Q: What is the starting design, and how does it sit on its target?

A: It is an antibody Fv against the bacterial UPF0102 protein FXF47_03565, possibly one domain of it.

Target: MKNNQDKGSAGEKKALEYLKKNDYKIIDTNFNSKFGEIDIIAEKGENLVFVEVKYRKGNSYGSPLEAITRKKQRTIIKVSRYYLLLNGEKYLKYYIRYDVIGIKGNNLEHIKGAFYE

Starting design: VH: EVQLQESGPSLVKPSQTLSLTCSVTGDSITNGLWSWIRKFPGNKLEYMGYIPFSGITYYHPSLKSRISITRDTSKNQHYLQLSSVTTEDTATYYCANGSLEYWGEGTLVTVSA VL: DIVLTQSPATLSVTPGDSVSLSCRASQSIDKVLHWYQQKSHESPRLLIKYATVLESGIPSRFSGSGSGTDFTLSINSVETEDFGMYFCQQGDSRPFTFGGGTKLEIK

A model of the two together, with the target as the first chain:
Amino acid sequence: MKNNQDKGSAGEKKALEYLKKNDYKIIDTNFNSKFGEIDIIAEKGENLVFVEVKYRKGNSYGSPLEAITRKKQRTIIKVSRYYLLLNGEKYLKYYIRYDVIGIKGNNLEHIKGAFYE
Amino acid sequence: EVQLQESGPSLVKPSQTLSLTCSVTGDSITNGLWSWIRKFPGNKLEYMGYIPFSGITYYHPSLKSRISITRDTSKNQHYLQLSSVTTEDTATYYCANGSLEYWGEGTLVTVSA
Amino acid sequence: DIVLTQSPATLSVTPGDSVSLSCRASQSIDKVLHWYQQKSHESPRLLIKYATVLESGIPSRFSGSGSGTDFTLSINSVETEDFGMYFCQQGDSRPFTFGGGTKLEIK
Repeated sequence: MKNNQDKGSAGEKKALEYLKKNDYKIIDTNFNSKFGEIDIIAEKGENLVFVEVKYRKGNSYGSPLEAITRKKQRTIIKVSRYYLLLNGEKYLKYYIRYDVIGIKGNNLEHIKGAFYE
Repeated sequence: EVQLQESGPSLVKPSQTLSLTCSVTGDSITNGLWSWIRKFPGNKLEYMGYIPFSGITYYHPSLKSRISITRDTSKNQHYLQLSSVTTEDTATYYCANGSLEYWGEGTLVTVSA
Repeated sequence: DIVLTQSPATLSVTPGDSVSLSCRASQSIDKVLHWYQQKSHESPRLLIKYATVLESGIPSRFSGSGSGTDFTLSINSVETEDFGMYFCQQGDSRPFTFGGGTKLEIK
């Protein structure tokens, strides 16, 4: 059993619990495509939100924003556009938002609108 | 590096439509969300609206009856139209990307008879 | 609409001084608060995003802090190129709004 998978799964569970507690409706998890994957897809109000979950060691420096490369941001954007194409007009009128949730030990930081298209 | 440049008339008469063009280089406008912001005399900034990849625009509620943001992907340009202008619309108009990391140089538009 | 109140309106300092600029939100915006610098005849320049994250290429003498409703931009040892206007902006709730600005000027 690999430590990184266990930590990723635990991190995603904590992120899901946080989002549900904060009135997000979970639409999908672990959406995979040939372009990459998106950890969590959720909605709240007029926003359709694509969430990247980052697990950080307890003494890691910096914000979760610093852990997300521009290459990763572009991948998430590409995958999200593919998701929207697959779901047609269902989400056409939503405002699109990209969030990062960083988990550092028992602490969770949610960065709304962490990057843009 | 992404660069943005506004163009259009510097003087518009009351009741006319203000029309501005934002020309984007260094990236395709289909790869981003593109915004308009204006700065009034006295240093007040107002976020006017944006056009995202989907083409479904967002507009500031106070402007919704008068504003239109559109694009032409073949020219890599997006556009602002603001109808029925008054002297209170005198401002420097900026285009920017969605994160407001990249801004145009701004263009002063004066609304005067 | 979320109102961002910046204080002071004007801050007069000598190069080398360290300063703090305040931005207060009318309701919680979590950490979705960004800081911009605008010098005369220039466009706004992003300095700090998400209250604390320094934008690439911005000198380390700039830093940000705060969460919820109270936010601070700090400049450690002001340099002559730092004089100008500073604006905060919230991206938490539509409509997105800016503060009224703080003018940093030479004493």

All structures and binding outcomes here are computed, not measured. Numbering is sequential along each chain; H: and L: mark the antibody's heavy and light chains, and unprefixed residues are the target's. The heavy chain meets Arg81, Leu92, Tyr95, Tyr116 and Glu117. The light chain reaches Asn47, Leu65, Tyr95 and the stretch from Glu109 to Ala114.

Q: Is L:Y50D expected to enhance or reduce affinity?

A: It is expected to reduce it greatly. In CDR-L2, L:Tyr50 lies against Leu65, Ile111, Gly113 and Ala114, hydrogen-bonding to the backbone of the last two. The variant has no reliable placement; a short, charged aspartate probably cannot cover this nonpolar patch.

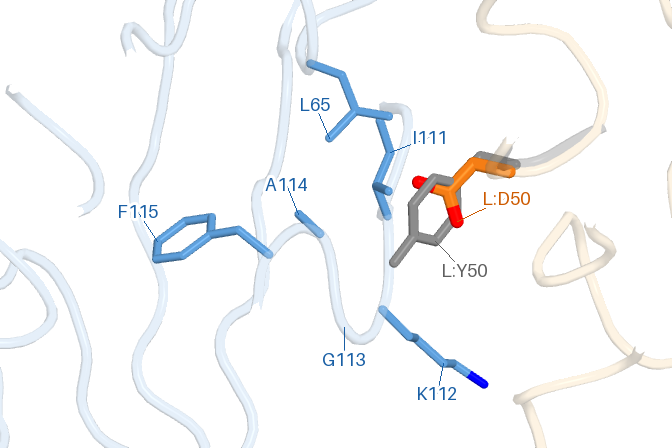
L:Y50D overlaid on the parent's pose near Leu65, Ile111, Gly113 and Ala114, with the old side chain gray, the new one orange and target residues blue. Here and below, any dashes link polar atoms that lie close in one sampled model; the description keeps to bonds found in a majority of the models.

Q: Following H:P52D, how does binding compare with the parent sequence?

A: It is predicted to be far worse. H:Pro52 in CDR-H2 only grazes Glu117, and the variant's pose is uncertain. Placing one carboxylate near another may be unfavorable.

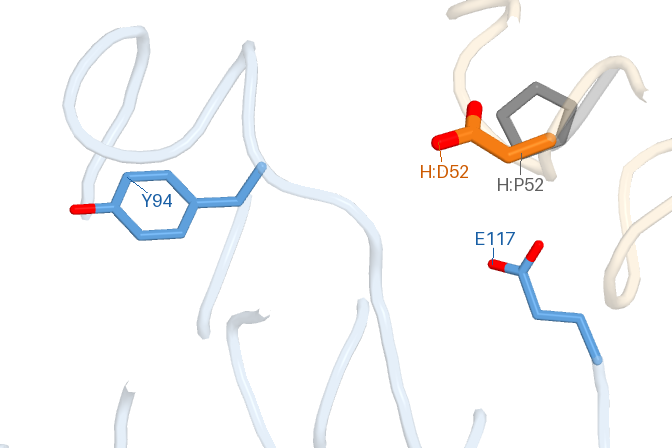
H:P52D overlaid on the parent's pose, beside Tyr94 and Glu117.

Q: Is binding preserved with L:R94L?

A: No, predicted binding falls sharply. L:Arg94 in CDR-L3 hydrogen-bonds to Asn47 and rests on Tyr95. Leucine's side chain cannot make that bond, which may be why no dependable pose emerges.

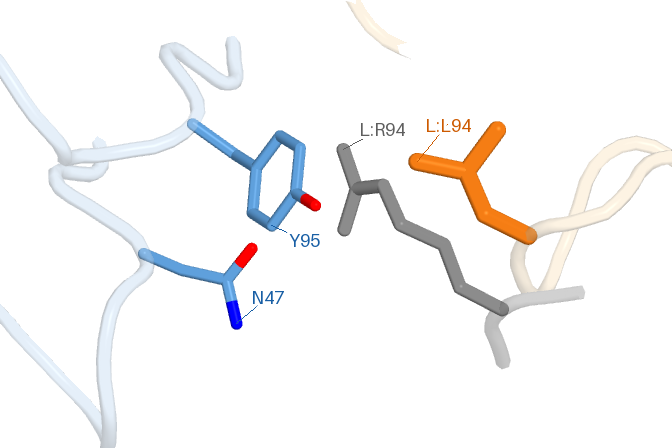
L:R94L with Asn47 and Tyr95.

Q: With H:I56Q, does the binder become less sticky?

A: No, it is predicted to become stickier. H:Ile56 in CDR-H2 packs against Leu92, whereas glutamine only brushes Leu92 and Lys93, so the contacts don't explain the gain. This design becomes the parent sequence.

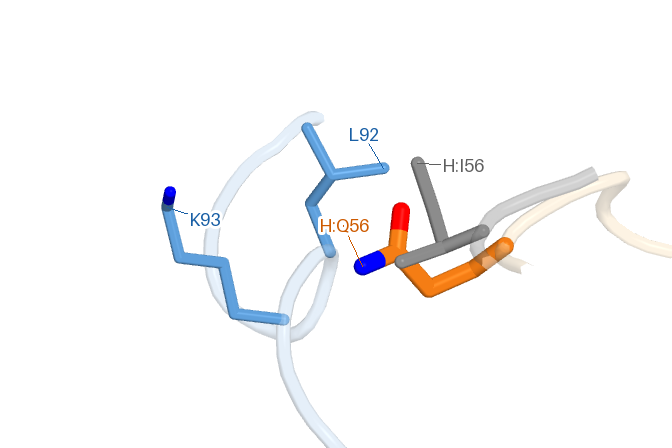
H:I56Q with Leu92 and Lys93.

Q: Should H:T30Q + H:F53Y + L:V32F raise or lower affinity?

A: The prediction is much lower affinity. H:Thr30 in CDR-H1 makes a backbone hydrogen bond to Arg81. H:Phe53 in CDR-H2 leans on Arg81 and bonds through backbone to Glu117, while L:Val32 in CDR-L1 skims Lys112. Three larger side chains may crowd the interface, but the pose is unreliable and none can be singled out.

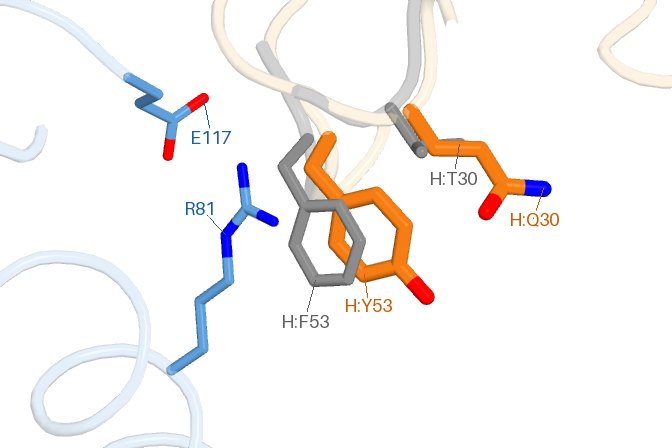
H:F53Y and H:T30Q overlaid on the parent's pose, near Arg81 and Glu117.

Q: How does H:N31Q + H:F53S compare with the parent sequence?

A: Modelled binding is much weaker, with no convincing pose. H:Asn31 in CDR-H1 has only glancing contact with Arg81 and Glu117, and serine removes the ring that lies on Arg81. Either substitution could be responsible.

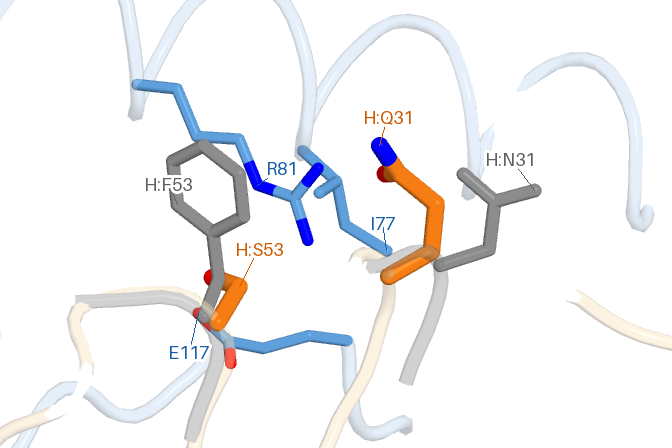
H:F53S and H:N31Q overlaid on the parent's pose, near Ile77, Arg81 and Glu117.

Q: Does binding survive H:F53S alone?

A: No, it is predicted to drop steeply, again without a settled pose. The serine is enough to cause a loss here, perhaps because nothing in this parent sequence makes up for the phenylalanine's contact with Arg81.

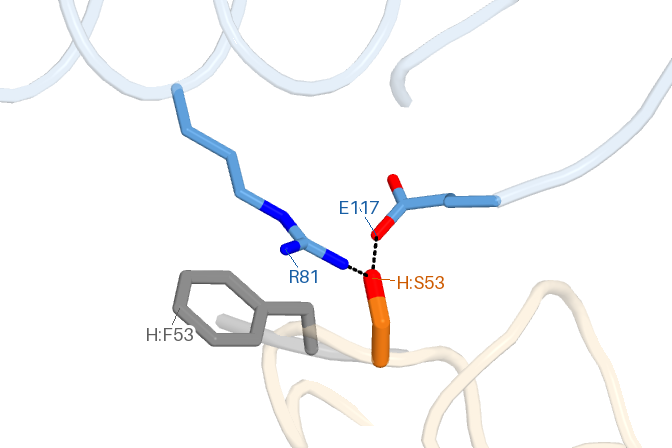
H:F53S with Arg81 and Glu117.

Q: Does H:P52Q make the binder less sticky?

A: Yes, far less in the prediction, and its placement is uncertain. Proline's faint contact with Glu117 explains little. Since neutral glutamine fares like aspartate, charge is unlikely to be the whole story; proline may help shape this version of the loop.

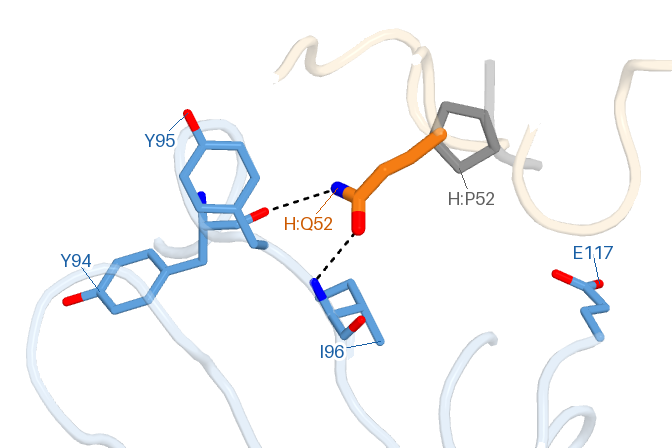
H:P52Q with Tyr94, Tyr95, Ile96 and Glu117.

Q: Is H:G32Y + H:F53K + H:T57G likely to enhance or reduce affinity?

A: A large reduction is expected. H:Gly32 in CDR-H1 lightly touches Arg81 and Glu117, as H:Thr57 in CDR-H2 does Tyr95. Lysine puts a positive charge where phenylalanine meets Arg81, which could repel it, but the pose is unresolved and the three effects are inseparable.

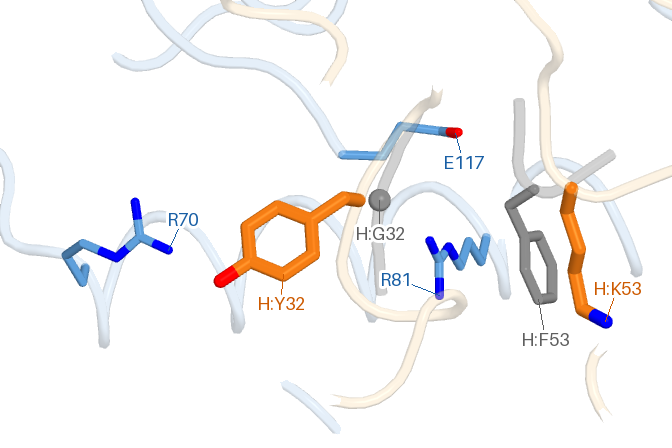
H:F53K and H:G32Y overlaid on the parent's pose, near Arg70, Arg81 and Glu117.

Q: After H:Y50G, how does the binder measure up to the parent sequence?

A: It is computed to bind far worse, with no trustworthy pose. H:Tyr50 in CDR-H2 hardly reaches Tyr95, so direct contact is a poor explanation. Its ring may support the surrounding loops.

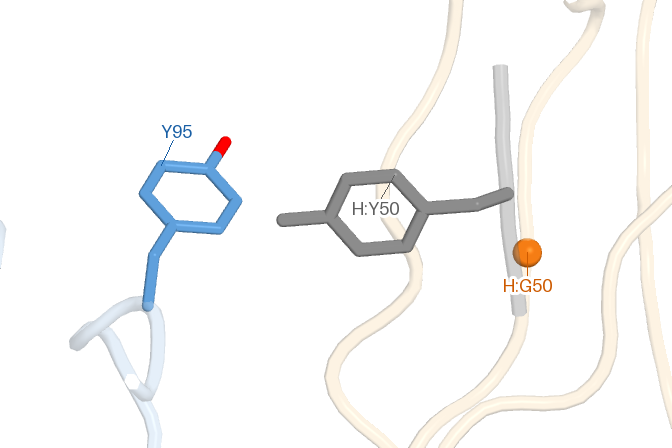
H:Y50G with Tyr95.

Q: Is binding retained with L:R94M?

A: No, it is predicted to be greatly reduced, and the pose is doubtful. Methionine is long and flexible but, like leucine, lacks arginine's charge and hydrogen-bond donors. Both results suggest that nonpolar bulk beside Tyr95 cannot replace the polar tip that reaches Asn47.

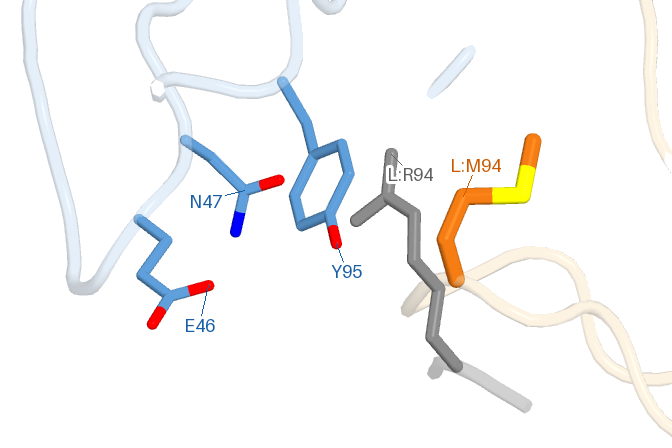
L:R94M with Glu46, Asn47 and Tyr95.

Q: With H:G32R + H:P52Q + H:F53S, does the binder lose stickiness?

A: No, it is predicted to become far stickier, and this is the new parent sequence. H:Arg32 packs against the oppositely charged Glu117, which glycine only grazes. H:Gln52 hydrogen-bonds to the backbone of Tyr94 and Ile96. H:Ser53 gives up the packing on Arg81 but keeps the backbone bond to Glu117 and adds another hydrogen bond to it.

Nearby, H:Asn31 takes over from H:Thr30 in bonding to Arg81, H:Tyr50 settles onto Tyr95, and H:Gln56 bonds to the Lys93 backbone. Since H:P52Q and H:F53S each lower predicted binding alone, the substitutions appear to cooperate. H:G32R is untested by itself, so its share is unknown.

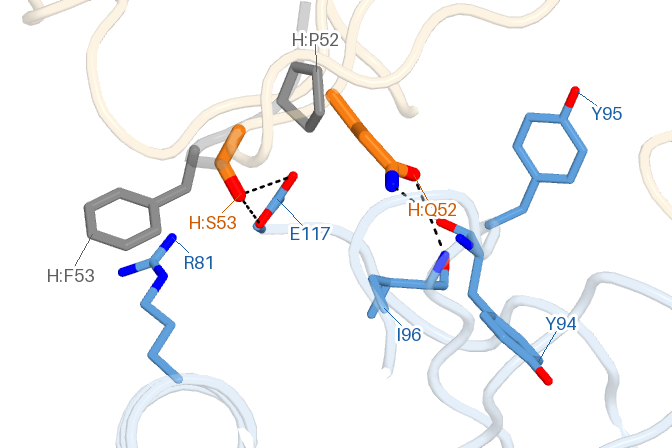
H:F53S and H:P52Q with Arg81, Tyr94, Tyr95, Ile96 and Glu117.

Q: Is H:L33F + H:Q56E + L:D92N expected to strengthen or weaken affinity?

A: It is expected to weaken it severely, leaving no credible pose. H:Leu33 in CDR-H1 skims Tyr116 and Glu117, so phenylalanine may lack room. Glutamate lacks the donor that H:Gln56 offers the Lys93 backbone, and asparagine cannot keep the salt bridge from L:Asp92 in CDR-L3 to Lys112. Any of these could contribute.

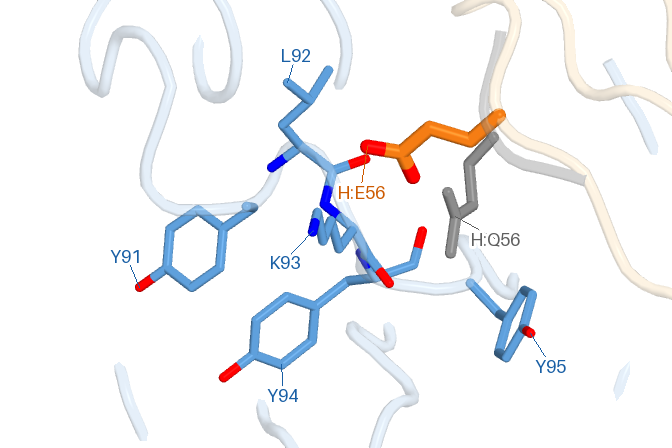
H:Q56E overlaid on the parent's pose, beside Tyr91 through Tyr95.

Q: How does H:Q56S compare with the parent sequence?

A: Predicted binding is worse. Glutamine bonds to the Lys93 backbone and lies against Lys93 and Tyr95. Serine finds a hydrogen bond to the Leu92 backbone instead, but seems too short to keep that packing.

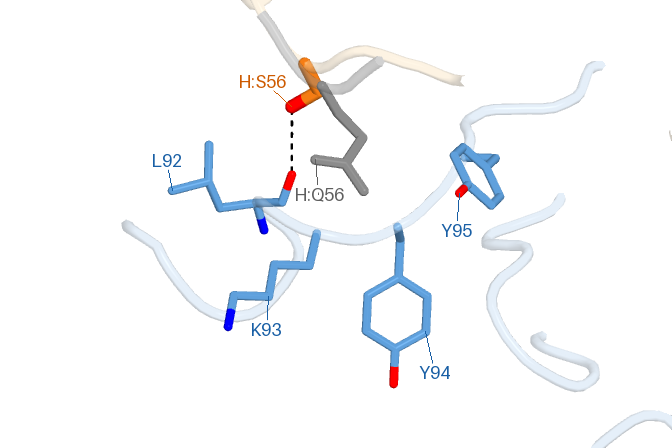
H:Q56S with Leu92 through Tyr95.

Q: Is binding preserved with H:Q56L + L:V53I?

A: It is predicted to be preserved and improved, making this the parent sequence. H:Leu56 gives up the hydrogen bond but packs along Lys93, Tyr94 and Tyr95. In CDR-L2, L:Val53 only brushes Ser63 and Glu66 in the previous parent, while the larger isoleucine nestles against Ser63, Leu65 and Glu66. Broader packing plausibly helps, though neither substitution is isolated.

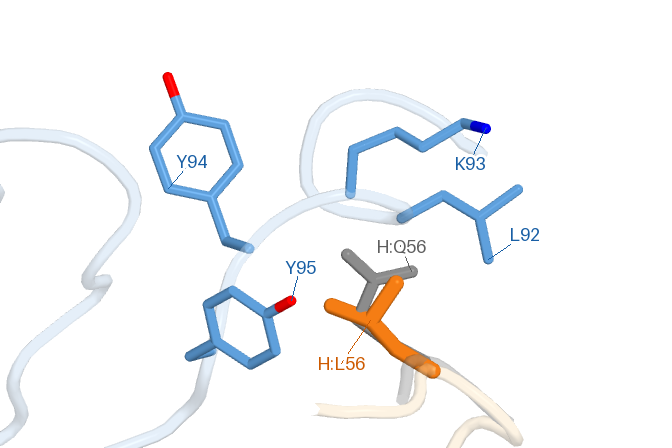
H:Q56L with Leu92 through Tyr95.

Q: Does H:G98R leave the binder less sticky?

A: Yes, it is modelled as much less sticky. H:Gly98 in CDR-H3 scarcely meets Tyr116, whereas arginine packs against it and hydrogen-bonds to it. H:Gln52 also gains packing on Tyr95, and L:Asp30 a salt bridge to Lys112. However, H:Asn31 loses its hold on Arg81, and H:Ser99 comes off Tyr116. The bulky arginine may displace contacts worth more than those it brings.

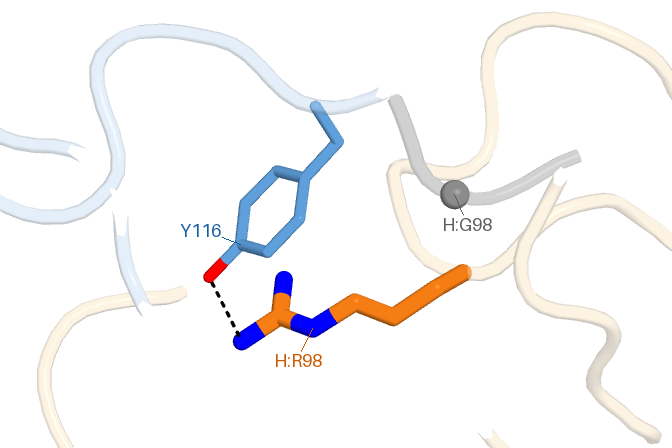
H:G98R with Tyr116.

Q: Which design is best overall?

A: The one carrying H:G32R + H:P52Q + H:F53S + H:I56L + L:V53I relative to the start. It is predicted to bind far better than the starting design, with a confidently modelled interface.

Final design: VH: EVQLQESGPSLVKPSQTLSLTCSVTGDSITNRLWSWIRKFPGNKLEYMGYIQSSGLTYYHPSLKSRISITRDTSKNQHYLQLSSVTTEDTATYYCANGSLEYWGEGTLVTVSA VL: DIVLTQSPATLSVTPGDSVSLSCRASQSIDKVLHWYQQKSHESPRLLIKYATILESGIPSRFSGSGSGTDFTLSINSVETEDFGMYFCQQGDSRPFTFGGGTKLEIK

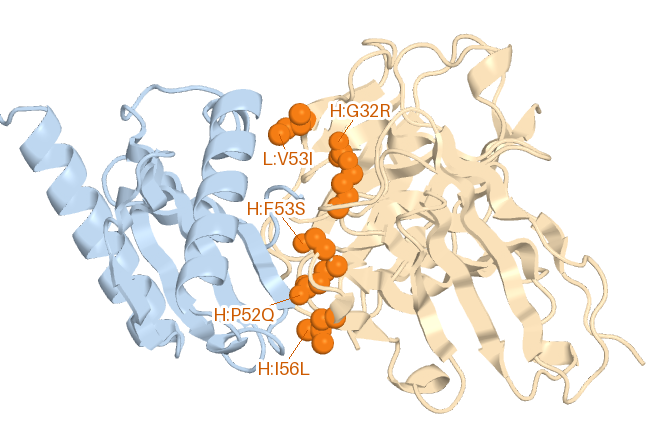
The whole final complex, with the target pale blue, the binder pale orange and side chains that differ from the start as orange spheres.

Q: What does this target want from a binder?

A: On the light chain, the predictions favor tyrosine at L:50 over the Leu65 and Ile111 patch, and arginine at L:94 against Asn47 and Tyr95. L:Lys31 and L:Asp92 supply complementary charges for Glu109 and Lys112, though neither is tested alone.

On the heavy chain, they favor H:Arg32, H:Gln52 and H:Ser53 as a set, engaging Glu117 and the backbone of Tyr94 and Ile96. H:56 suits a side chain that reaches along Lys93 to Tyr95, either glutamine or, better still when paired with L:Ile53, leucine. H:Tyr50 is worth keeping beside Tyr95, as is the small glycine at H:98.

They disfavor aspartate at L:50, nonpolar replacements at L:94, glycine at H:50, serine at H:56, arginine at H:98, and changing H:52 or H:53 in isolation.